Q: A loop glycine, with its backbone hydrogen-bonded to antibody tyrosines, stands out in this site on a DUF1499 domain-containing protein from Bacillota.

The target sequence is: MSKYNFKVNITPNKAFSLVKNSQSADLVHEEFFELENGVCTGTLVYEKYYMRTSNRAALVVIIDNIKGYTDVRAIATGSSEGWLFKFDWGAADNFAASIEKILKEYII

The starting antibody Fv is: VH: QVQLVQSGAEVKKPGASVKVSCKASGYNFTFHYMHWVRQAPGQGLEWMGYINADTGKTKYHQNFKDRVTMTRDTSISTAYMELSRLRSDDTAVYYCARLPPEFVGLNGFAYWGQGTTVTVSS VL: DIVMSQSPSSLSASVGDRVTITCKSSQSIYYIYRGENALAWYQQKPGKSPKLLIYWADNLESGVPDRFSGSGSGTDFTLTISSLQPEDFATYYCQQYLLLRTFGQGTKLEIK

The predicted pose of the binder on its target:
Amino acid sequence: MSKYNFKVNITPNKAFSLVKNSQSADLVHEEFFELENGVCTGTLVYEKYYMRTSNRAALVVIIDNIKGYTDVRAIATGSSEGWLFKFDWGAADNFAASIEKILKEYII
Amino acid sequence: QVQLVQSGAEVKKPGASVKVSCKASGYNFTFHYMHWVRQAPGQGLEWMGYINADTGKTKYHQNFKDRVTMTRDTSISTAYMELSRLRSDDTAVYYCARLPPEFVGLNGFAYWGQGTTVTVSS
Amino acid sequence: DIVMSQSPSSLSASVGDRVTITCKSSQSIYYIYRGENALAWYQQKPGKSPKLLIYWADNLESGVPDRFSGSGSGTDFTLTISSLQPEDFATYYCQQYLLLRTFGQGTKLEIK
């Protein structure tokens, strides 16, 4: 499991939109809820298949301002198929890190 | 330094509309919500609603929901509050306000415009 | 709406006095996800915009003198000025921001 957790100086709406517009992996789930007083929470779930290594990774991106600031959590995990293949945790780390790269200029 | 500079005083007749502007500088306008608060002469403060400067989405207090429209122009970093069907009891100072740095959603207002006096009289 | 009731409506005090202003909410404003009360205190001088003093009930805003402090929890909150200065003549407001935003009616502090 690979995890990146950071704060950004933009709204949850803007962070959600930037990730959605920039991440090219297969989007398999999205949700966004706007609550009272500008409190928001959004979740994006991506999947990526690595044909050469028979690896499948999932990326969950959670963006909310429940604590008052915009918090971003990118979590990647996955598995490999077949008894000869090991899961490439470097690929999972790159997948989660891509969210940090997308939002790099907004990180605080 | 964050600045919120509002348009000048307005005198209106009952039944008219007023549109108050709030020009933001010293921060990235789309990173924050803009709130509007008014204060009748000799009275306390009354929250009117907010606009998300990025998306343009709004939330209005129920007392103003049918008469207030909040908009923004991101190209000039300016928020607007328009109040229609004015009555004499809408006479007040109208403020734009923003949360402290790095907070979005829940906190008090660290930055305030200078206020715009709107007088509604026949 | 959550009603915020301040007391007293006005008071007079001398320079150097310890002053307390209270604020009561009609229901709890404790925000469980942060473990803090969603309350701010403001100072407003005649002809001026409000100035944030305290946020999340007891956090002092940057640039505010440390003679100002906030306390309380749940529904009962207090702003304290430990040693009143001439520049502290103003009206003081509490504000909740847990459910929408509502302000107390204000407390006018006059210097004797």
């Amino acid at each position: 499991m690979s995890k990146y957790n950071f704060k950004v100086n933009i709204t949850p709406n803007k962070a959600f939109s930037l990730v959605k517009n920039s991440q090219s992996a297969d989007l398999v789930h999205e949700e966004f809820f706007e609550l009272e007083n500008g409190v928001c929470t959004g979740t994006l779930v991506y999947e990526k298949y690595y044909m050469r290594t028979s690896n499948r990774a999932a990326l969950v991106v959670i963006i909310d301002n429940i604590k008052g600031y915009t918090d971003v959590r990118a979590i990647a995990t996955g598995s490999s198929e077949g008894w000869l293949f090991k899961f490439d945790w470097g690929a999972a780390d790159n997948f989660a890190a891509s969210i940090e790269k997308i939002l790099k200029e907004y990180i605080i | 330094q964050v600045q919120l500079v509002q348009s000048g005083a307005e005198v209106k007749k009952p039944g008219a509309s007023v549109k108050v502007s709030c020009k933001a500088s010293g921060y990235n306008f789309t990173f924050h919500y803009m709130h509007w608060v008014r204060q009748a002469p000799g009275q306390g403060l009354e929250w009117m609603g907010y606009i998300n400067a990025d998306t343009g989405k709004t939330k209005y207090h129920q007392n103003f929901k049918d008469r207030v429209t909040m908009t923004r122009d991101t190209s000039i970093s300016t928020a607007y509050m328009e109040l229609s069907r004015l009555r004499s009891d809408d006479t007040a100072v109208y403020y734009c306000a923003r949360l402290p740095p790095e907070f979005v959603g829940l906190n008090g207002f660290a930055y305030w415009g200078q206020g715009t006096t709107v007088t509604v009289s026949s | 709406d959550i009603v915020m009731s301040q007391s007293p409506s006005s008071l007079s005090a001398s320079v150097g006095d310890r002053v307390t202003i209270t604020c009561k909410s009609s229901q709890s404003i404790y925000y469980i996800y942060r473990g803090e009360n969603a309350l701010a205190w403001y100072q407003q001088k005649p002809g001026k915009s409000p100035k944030l003093l305290i946020y999340w009930a007891d956090n002092l805003e940057s640039g505010v003198p440390d003679r100002f402090s906030g306390s309380g929890s749940g529904t009962d909150f207090t702003l304290t000025i430990s040693s009143l200065q001439p520049e502290d003549f103003a009206t003081y407001y509490c504000q909740q921001y847990l459910l929408l935003r509502t302000f107390g009616q204000g407390t006018k502090l006059e210097i004797k």

How do they meet?

A: That glycine is G38. The heavy chain (HC) touches it, the stretch from N9 to K14, and the loop around G68, while the light chain (LC) reaches N37, I66 and K67. Antibody residues carry HC or LC, target residues have no prefix, and numbering is sequential along each chain. All structures and binding effects here are a prediction model's best guesses, not measurements.

Q: Should the first step, LC Y33V with LC Y97G, be considered a downgrade?

A: Yes, a large predicted downgrade. LC Y33 in CDR-L1 rests against I66, and LC Y97 in CDR-L3 grazes N37. Without these rings, the antibody has no reliable placement. Lost aromatic surface may be responsible, but neither replacement can be singled out.

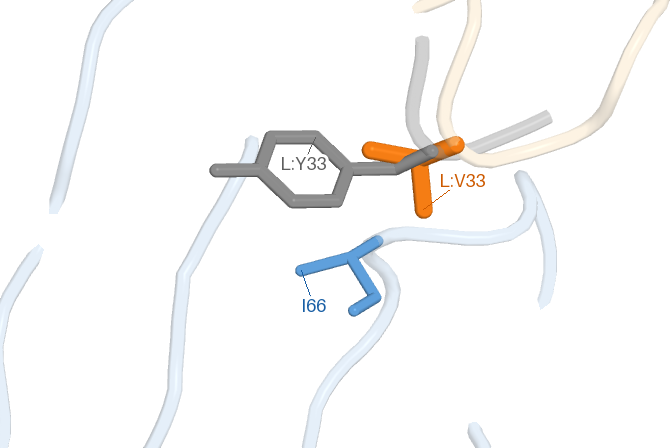
LC Y33V beside target I66, with the old side chain gray, the new one orange and target residues blue. In every panel, a dashed line is a polar contact in that particular model; the description keeps to bonds found in a majority of the models.

Q: In which direction does LC L100G move binding?

A: Upward: predicted binding improves, and this becomes the running best. This CDR-L3 position hydrogen-bonds to N37 through its backbone, which glycine does just as leucine does. The leucine side chain appears dispensable, though the unchanged contact does not explain the gain.

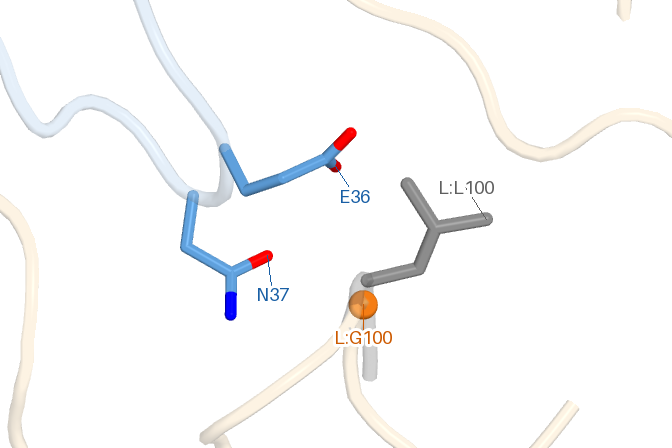
LC L100G near target E36 and N37.

Q: Does HC N52F with HC F103V make a weaker or stronger partner?

A: Much weaker, the prediction suggests. HC N52 in CDR-H2 hydrogen-bonds to N13, and HC F103 in CDR-H3 lies against G68. Phenylalanine cannot supply asparagine's polar bond, and valine covers less surface than a ring. Either could matter, but the variant's position is too uncertain to tell.

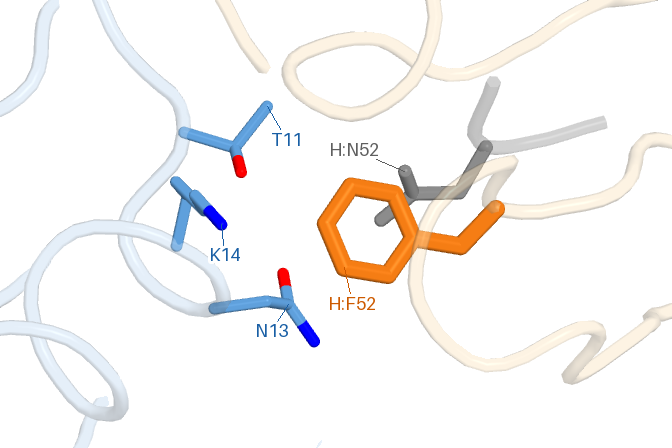
HC N52F near target T11, N13 and K14.

Q: Assume HC F103Y is introduced. Is binding predicted to drop?

A: No, it is predicted to stay level, so the running best stands. Tyrosine lies against G68 as phenylalanine does. Glycine leaves its backbone accessible to a flat ring, and the added hydroxyl finds no evident partner.

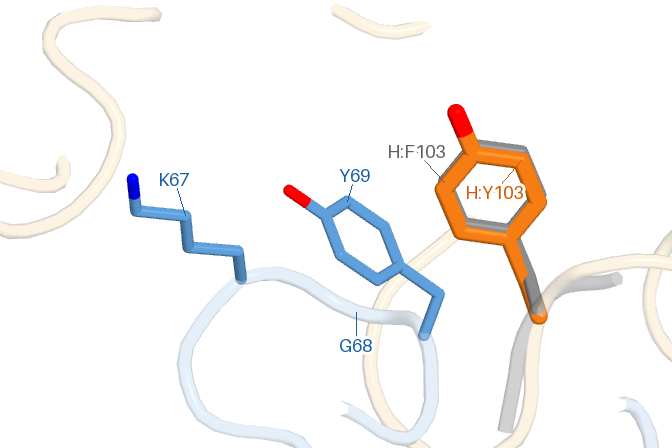
HC F103Y beside target K67, G68 and Y69.

Q: Does HC V104A do anything to binding at all?

A: Yes, it greatly weakens predicted binding. The backbone of HC V104 in CDR-H3 bonds to N65 and to the G68 backbone, while alanine keeps only the N65 bond. Elsewhere, HC Y33 trades its G38 bond for N13, HC F31 leaves N9 and gains a backbone bond to T11, and HC T55 loses N13. Valine's branched side chain may help seat the whole heavy chain.

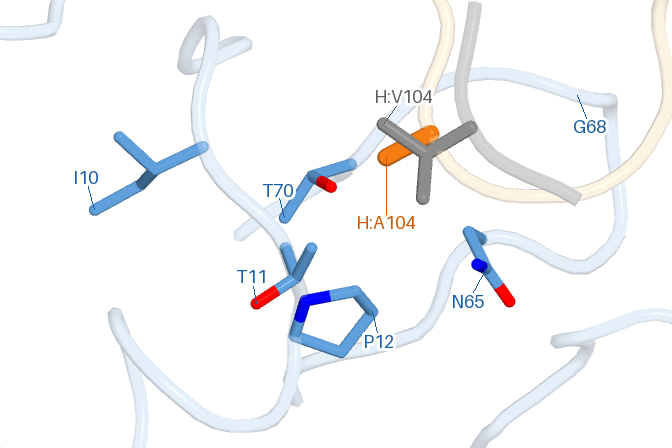
HC V104A among target T11, N65, G68 and T70.

Q: Is HC Y50K with LC L99F a downgrade from the running best?

A: Yes, a severe one in the prediction. HC Y50 in CDR-H2 covers N37 and G38 and bonds to the G38 backbone, whereas LC L99 only brushes E36 and N37. No dependable arrangement emerges for the variant. Flexible lysine seems a poor substitute for that ring, but the added LC bulk could also contribute.

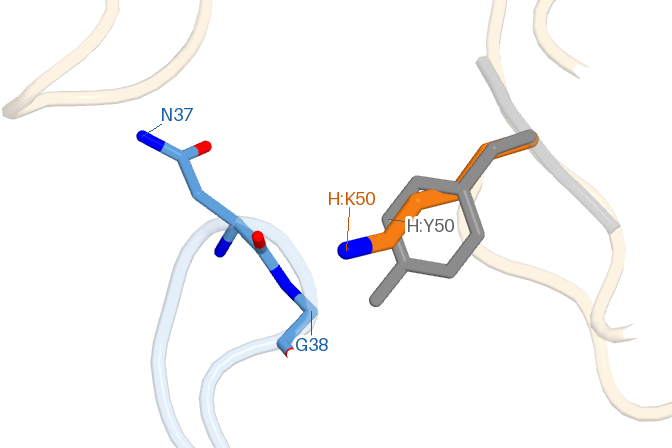
HC Y50K near target N37 and G38, with the variant laid onto the earlier design's pose.

Q: Which way does binding go with HC F103A and HC V104L?

A: Downward: computed binding deteriorates. HC A103 scarcely reaches G68, which the ring covers. HC L104 keeps the backbone bonds to N65 and G68 and adds contact with N9 and I10, but HC N52 and HC T55 lose N13. The missing ring, the longer leucine or both may be at fault.

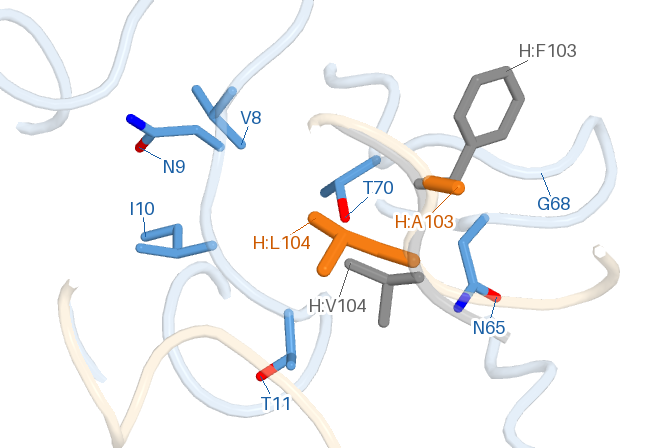
HC V104L and HC F103A near target N9, I10, N65 and G68.

Q: Is the LC G100R variant a weaker or stronger partner?

A: Apparently neither, by prediction, so glycine stays. Arginine keeps the backbone bond to N37 and adds a salt bridge with E36, whose benefit may be offset by the cost of ordering and dehydrating a long charged chain. Small size alone therefore cannot explain glycine's advantage over leucine.

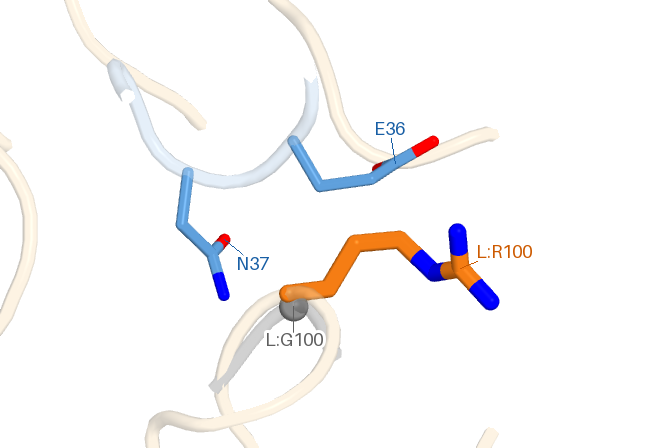
LC G100R beside target E36 and N37.

Q: Suppose HC V104A comes with LC Y33F. Is binding predicted to drop?

A: Yes, it is predicted to drop sharply. HC V104 bonds to N65 and G68, and LC Y33 leans on I66, but the variant cannot be placed with confidence. HC V104A is very damaging alone, so this step says little about removing the LC hydroxyl.

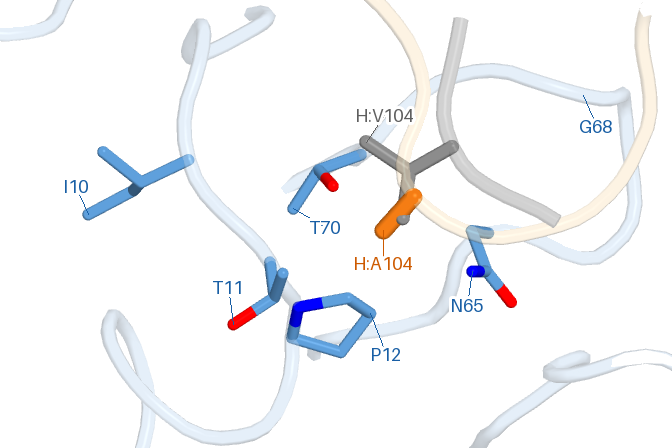
HC V104A near target I10, T11, N65 and G68.

Q: Does HC Y33I with LC L98I affect binding?

A: Yes, modelled binding weakens greatly. HC Y33 in CDR-H1 sits against T11 and G38 and bonds to the G38 backbone, while the shorter, nonpolar isoleucine only skims G38. LC I98 keeps leucine's backbone bond to N37, but LC Y97 loses its own, and HC K59 gains a salt bridge with E36. The tyrosine loss looks the likelier cause, though it is not isolated.

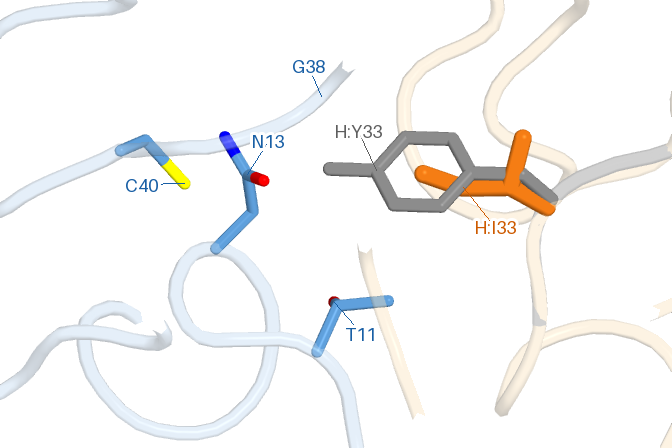
HC Y33I near target T11, N13, G38 and C40.

Q: Should HC T58A with HC F103Y count as a downgrade?

A: No, a predicted upgrade, and both join LC L100G in the running best. HC position 58 in CDR-H2 makes no lasting target contact as threonine or alanine, and either ring at HC 103 covers G68, so the contacts offer no explanation. Since HC F103Y alone is neutral, an indirect effect of HC T58A or of the pair is plausible.

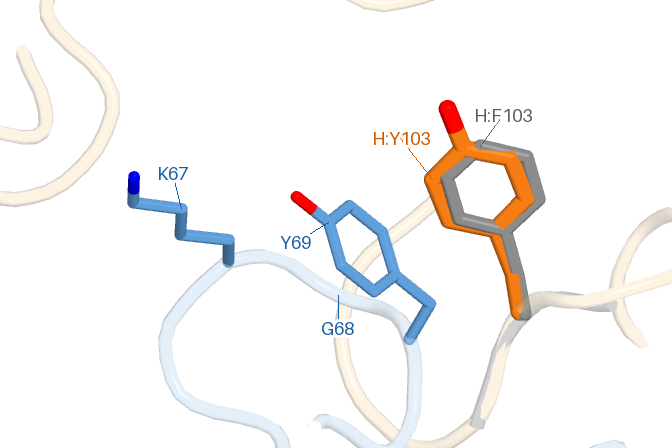
HC F103Y against target K67, G68 and Y69.

Q: What is the direction of any change with HC V104T?

A: Upward: predicted binding improves, and the replacement is carried forward. Threonine keeps valine's contact with T11 and its backbone bonds to N65 and G68, and adds a hydrogen bond to T70. Neighbouring HC G105 also gains a backbone bond with G68. Threonine has nearly valine's shape, so it probably preserves the fit while offering a hydroxyl to a polar neighbour.

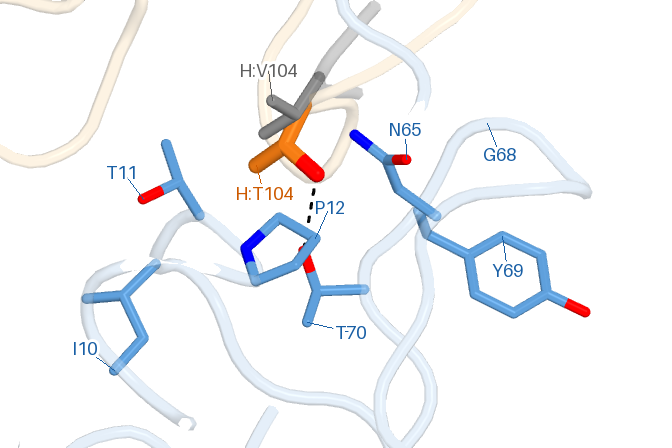
HC V104T among target T11, N65, G68 and T70.

Q: Does HC Y33Q with LC R34W give a weaker or stronger partner?

A: Far weaker, it appears from the prediction. Glutamine loses the tyrosine's bond to G38 and hardly touches that residue. In CDR-L1, tryptophan lies against K67 and Y69 but gives up arginine's bond to the K67 backbone, and HC K57 no longer rests on E34. Each replacement removes a bond to target backbone, so both may contribute.

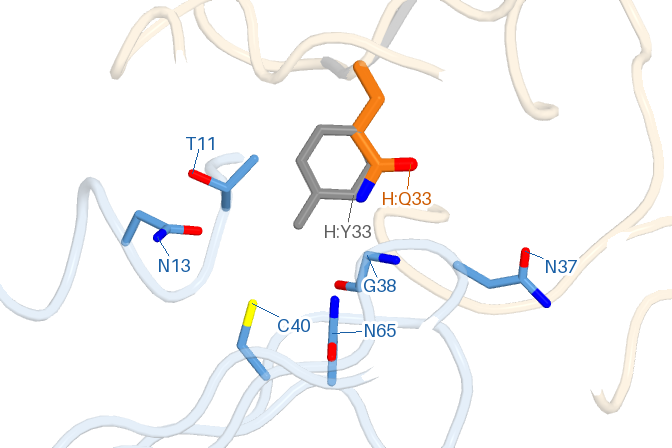
HC Y33Q near target T11, N13, N37 and G38.

Q: Assume HC Y33R is introduced alone. Is binding expected to fall?

A: Yes, it is expected to fall. Arginine keeps tyrosine's contact and bond with G38, adding a bond to N13 and a salt bridge with E34. Its neighbours shift, however: HC Y50 loses N37 and HC N52 loses N13, both bonding to E34, where HC K59 takes over the packing from HC K57. The extra polar contacts seem a poor trade for the arrangement around the ring.

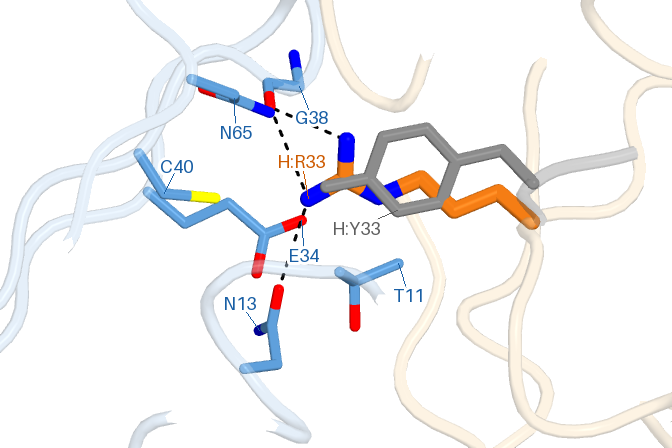
HC Y33R among target N13, E34 and G38.

Q: Does HC N52M make any difference?

A: Yes, it weakens computed binding. Methionine lacks the amide that bonds to N13 and settles against E34 instead. HC D54 gains a bond to T11, but HC F31 loses N9 and K14, and HC Y33 loses its G38 bond. The small polar asparagine may keep the adjacent loops aligned.

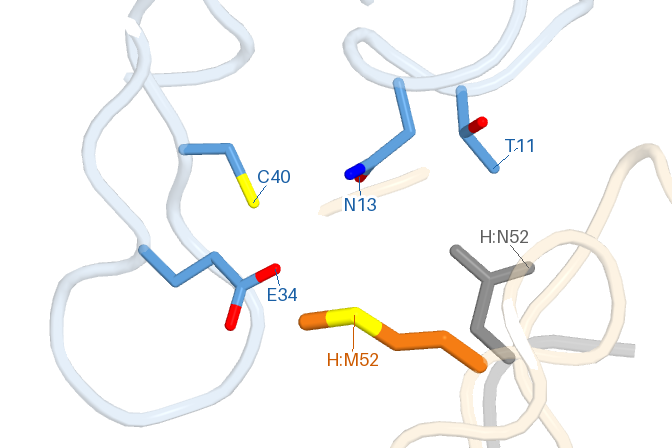
HC N52M near target T11, N13 and E34.

Q: Is HC T104K a downgrade from the running best?

A: Yes, a predicted downgrade. Lysine retains the T11 contact and the backbone bonds to N65 and G68, and stretches along N9 and I10 to bond with the N9 backbone. It gives up the T70 bond, however, and a long flexible chain probably fits less well than a compact branched one.

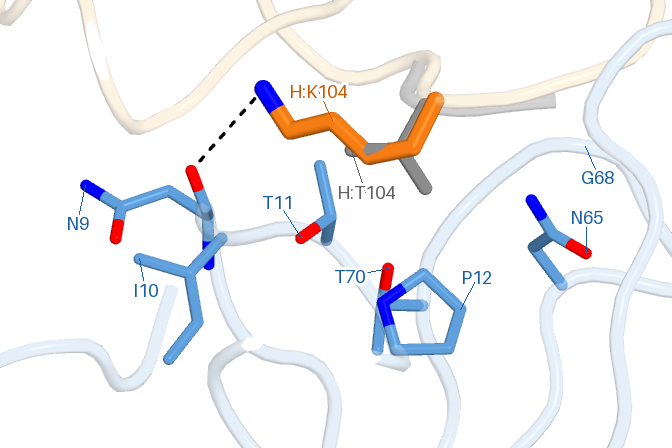
HC T104K among target N9, I10, T11 and T70.

Q: Which way does HC Y103F move binding?

A: Neither way, in the prediction, so tyrosine stays. Both rings lie against G68, and the hydroxyl again seems optional. This points to HC T58A as the likelier source of the earlier paired gain.

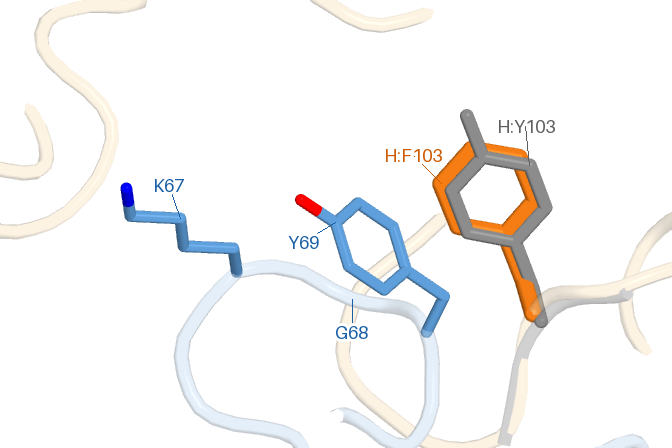
HC Y103F beside target K67, G68 and Y69.

Q: Which design is best overall?

A: The one carrying LC L100G, HC T58A, HC F103Y and HC V104T, which is predicted to bind far better than the start, with a confidently modelled interface.

Its sequence is: VH: QVQLVQSGAEVKKPGASVKVSCKASGYNFTFHYMHWVRQAPGQGLEWMGYINADTGKAKYHQNFKDRVTMTRDTSISTAYMELSRLRSDDTAVYYCARLPPEYTGLNGFAYWGQGTTVTVSS VL: DIVMSQSPSSLSASVGDRVTITCKSSQSIYYIYRGENALAWYQQKPGKSPKLLIYWADNLESGVPDRFSGSGSGTDFTLTISSLQPEDFATYYCQQYLLGRTFGQGTKLEIK

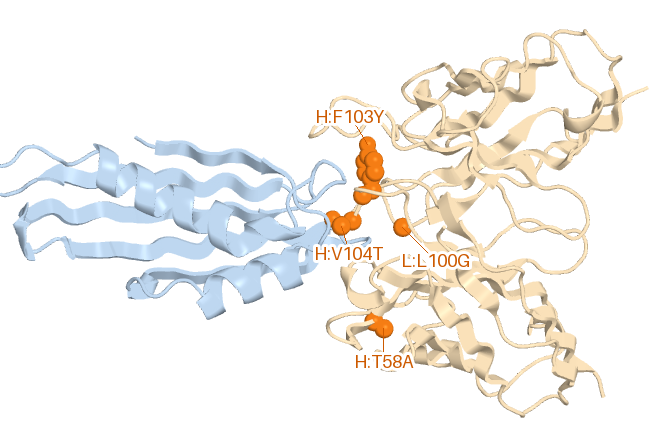
The whole final complex, with the target pale blue, the binder pale orange and side chains that differ from the start as orange spheres.

Q: What does this target want from a binder?

A: The predictions favor aromatic rings against its loop glycines: tyrosines at HC 33 and HC 50 bonding to the G38 backbone, and phenylalanine or tyrosine at HC 103 over G68. They favor a compact branched residue at HC 104, especially threonine for its bond to T70, and asparagine at HC 52 facing N13. CDR-L3 holds N37 through its backbone, with glycine or arginine preferred to leucine at LC 100, and alanine at HC 58 may help indirectly. The CDR-L1 contacts with I66 and K67 persist, though their separate worth is unresolved.

They disfavor shrinking or lengthening HC 104, replacing the HC Y33 ring, and making HC 52 hydrophobic. Added contacts, even salt bridges, appear to offer little when they displace the existing hydrogen bonds.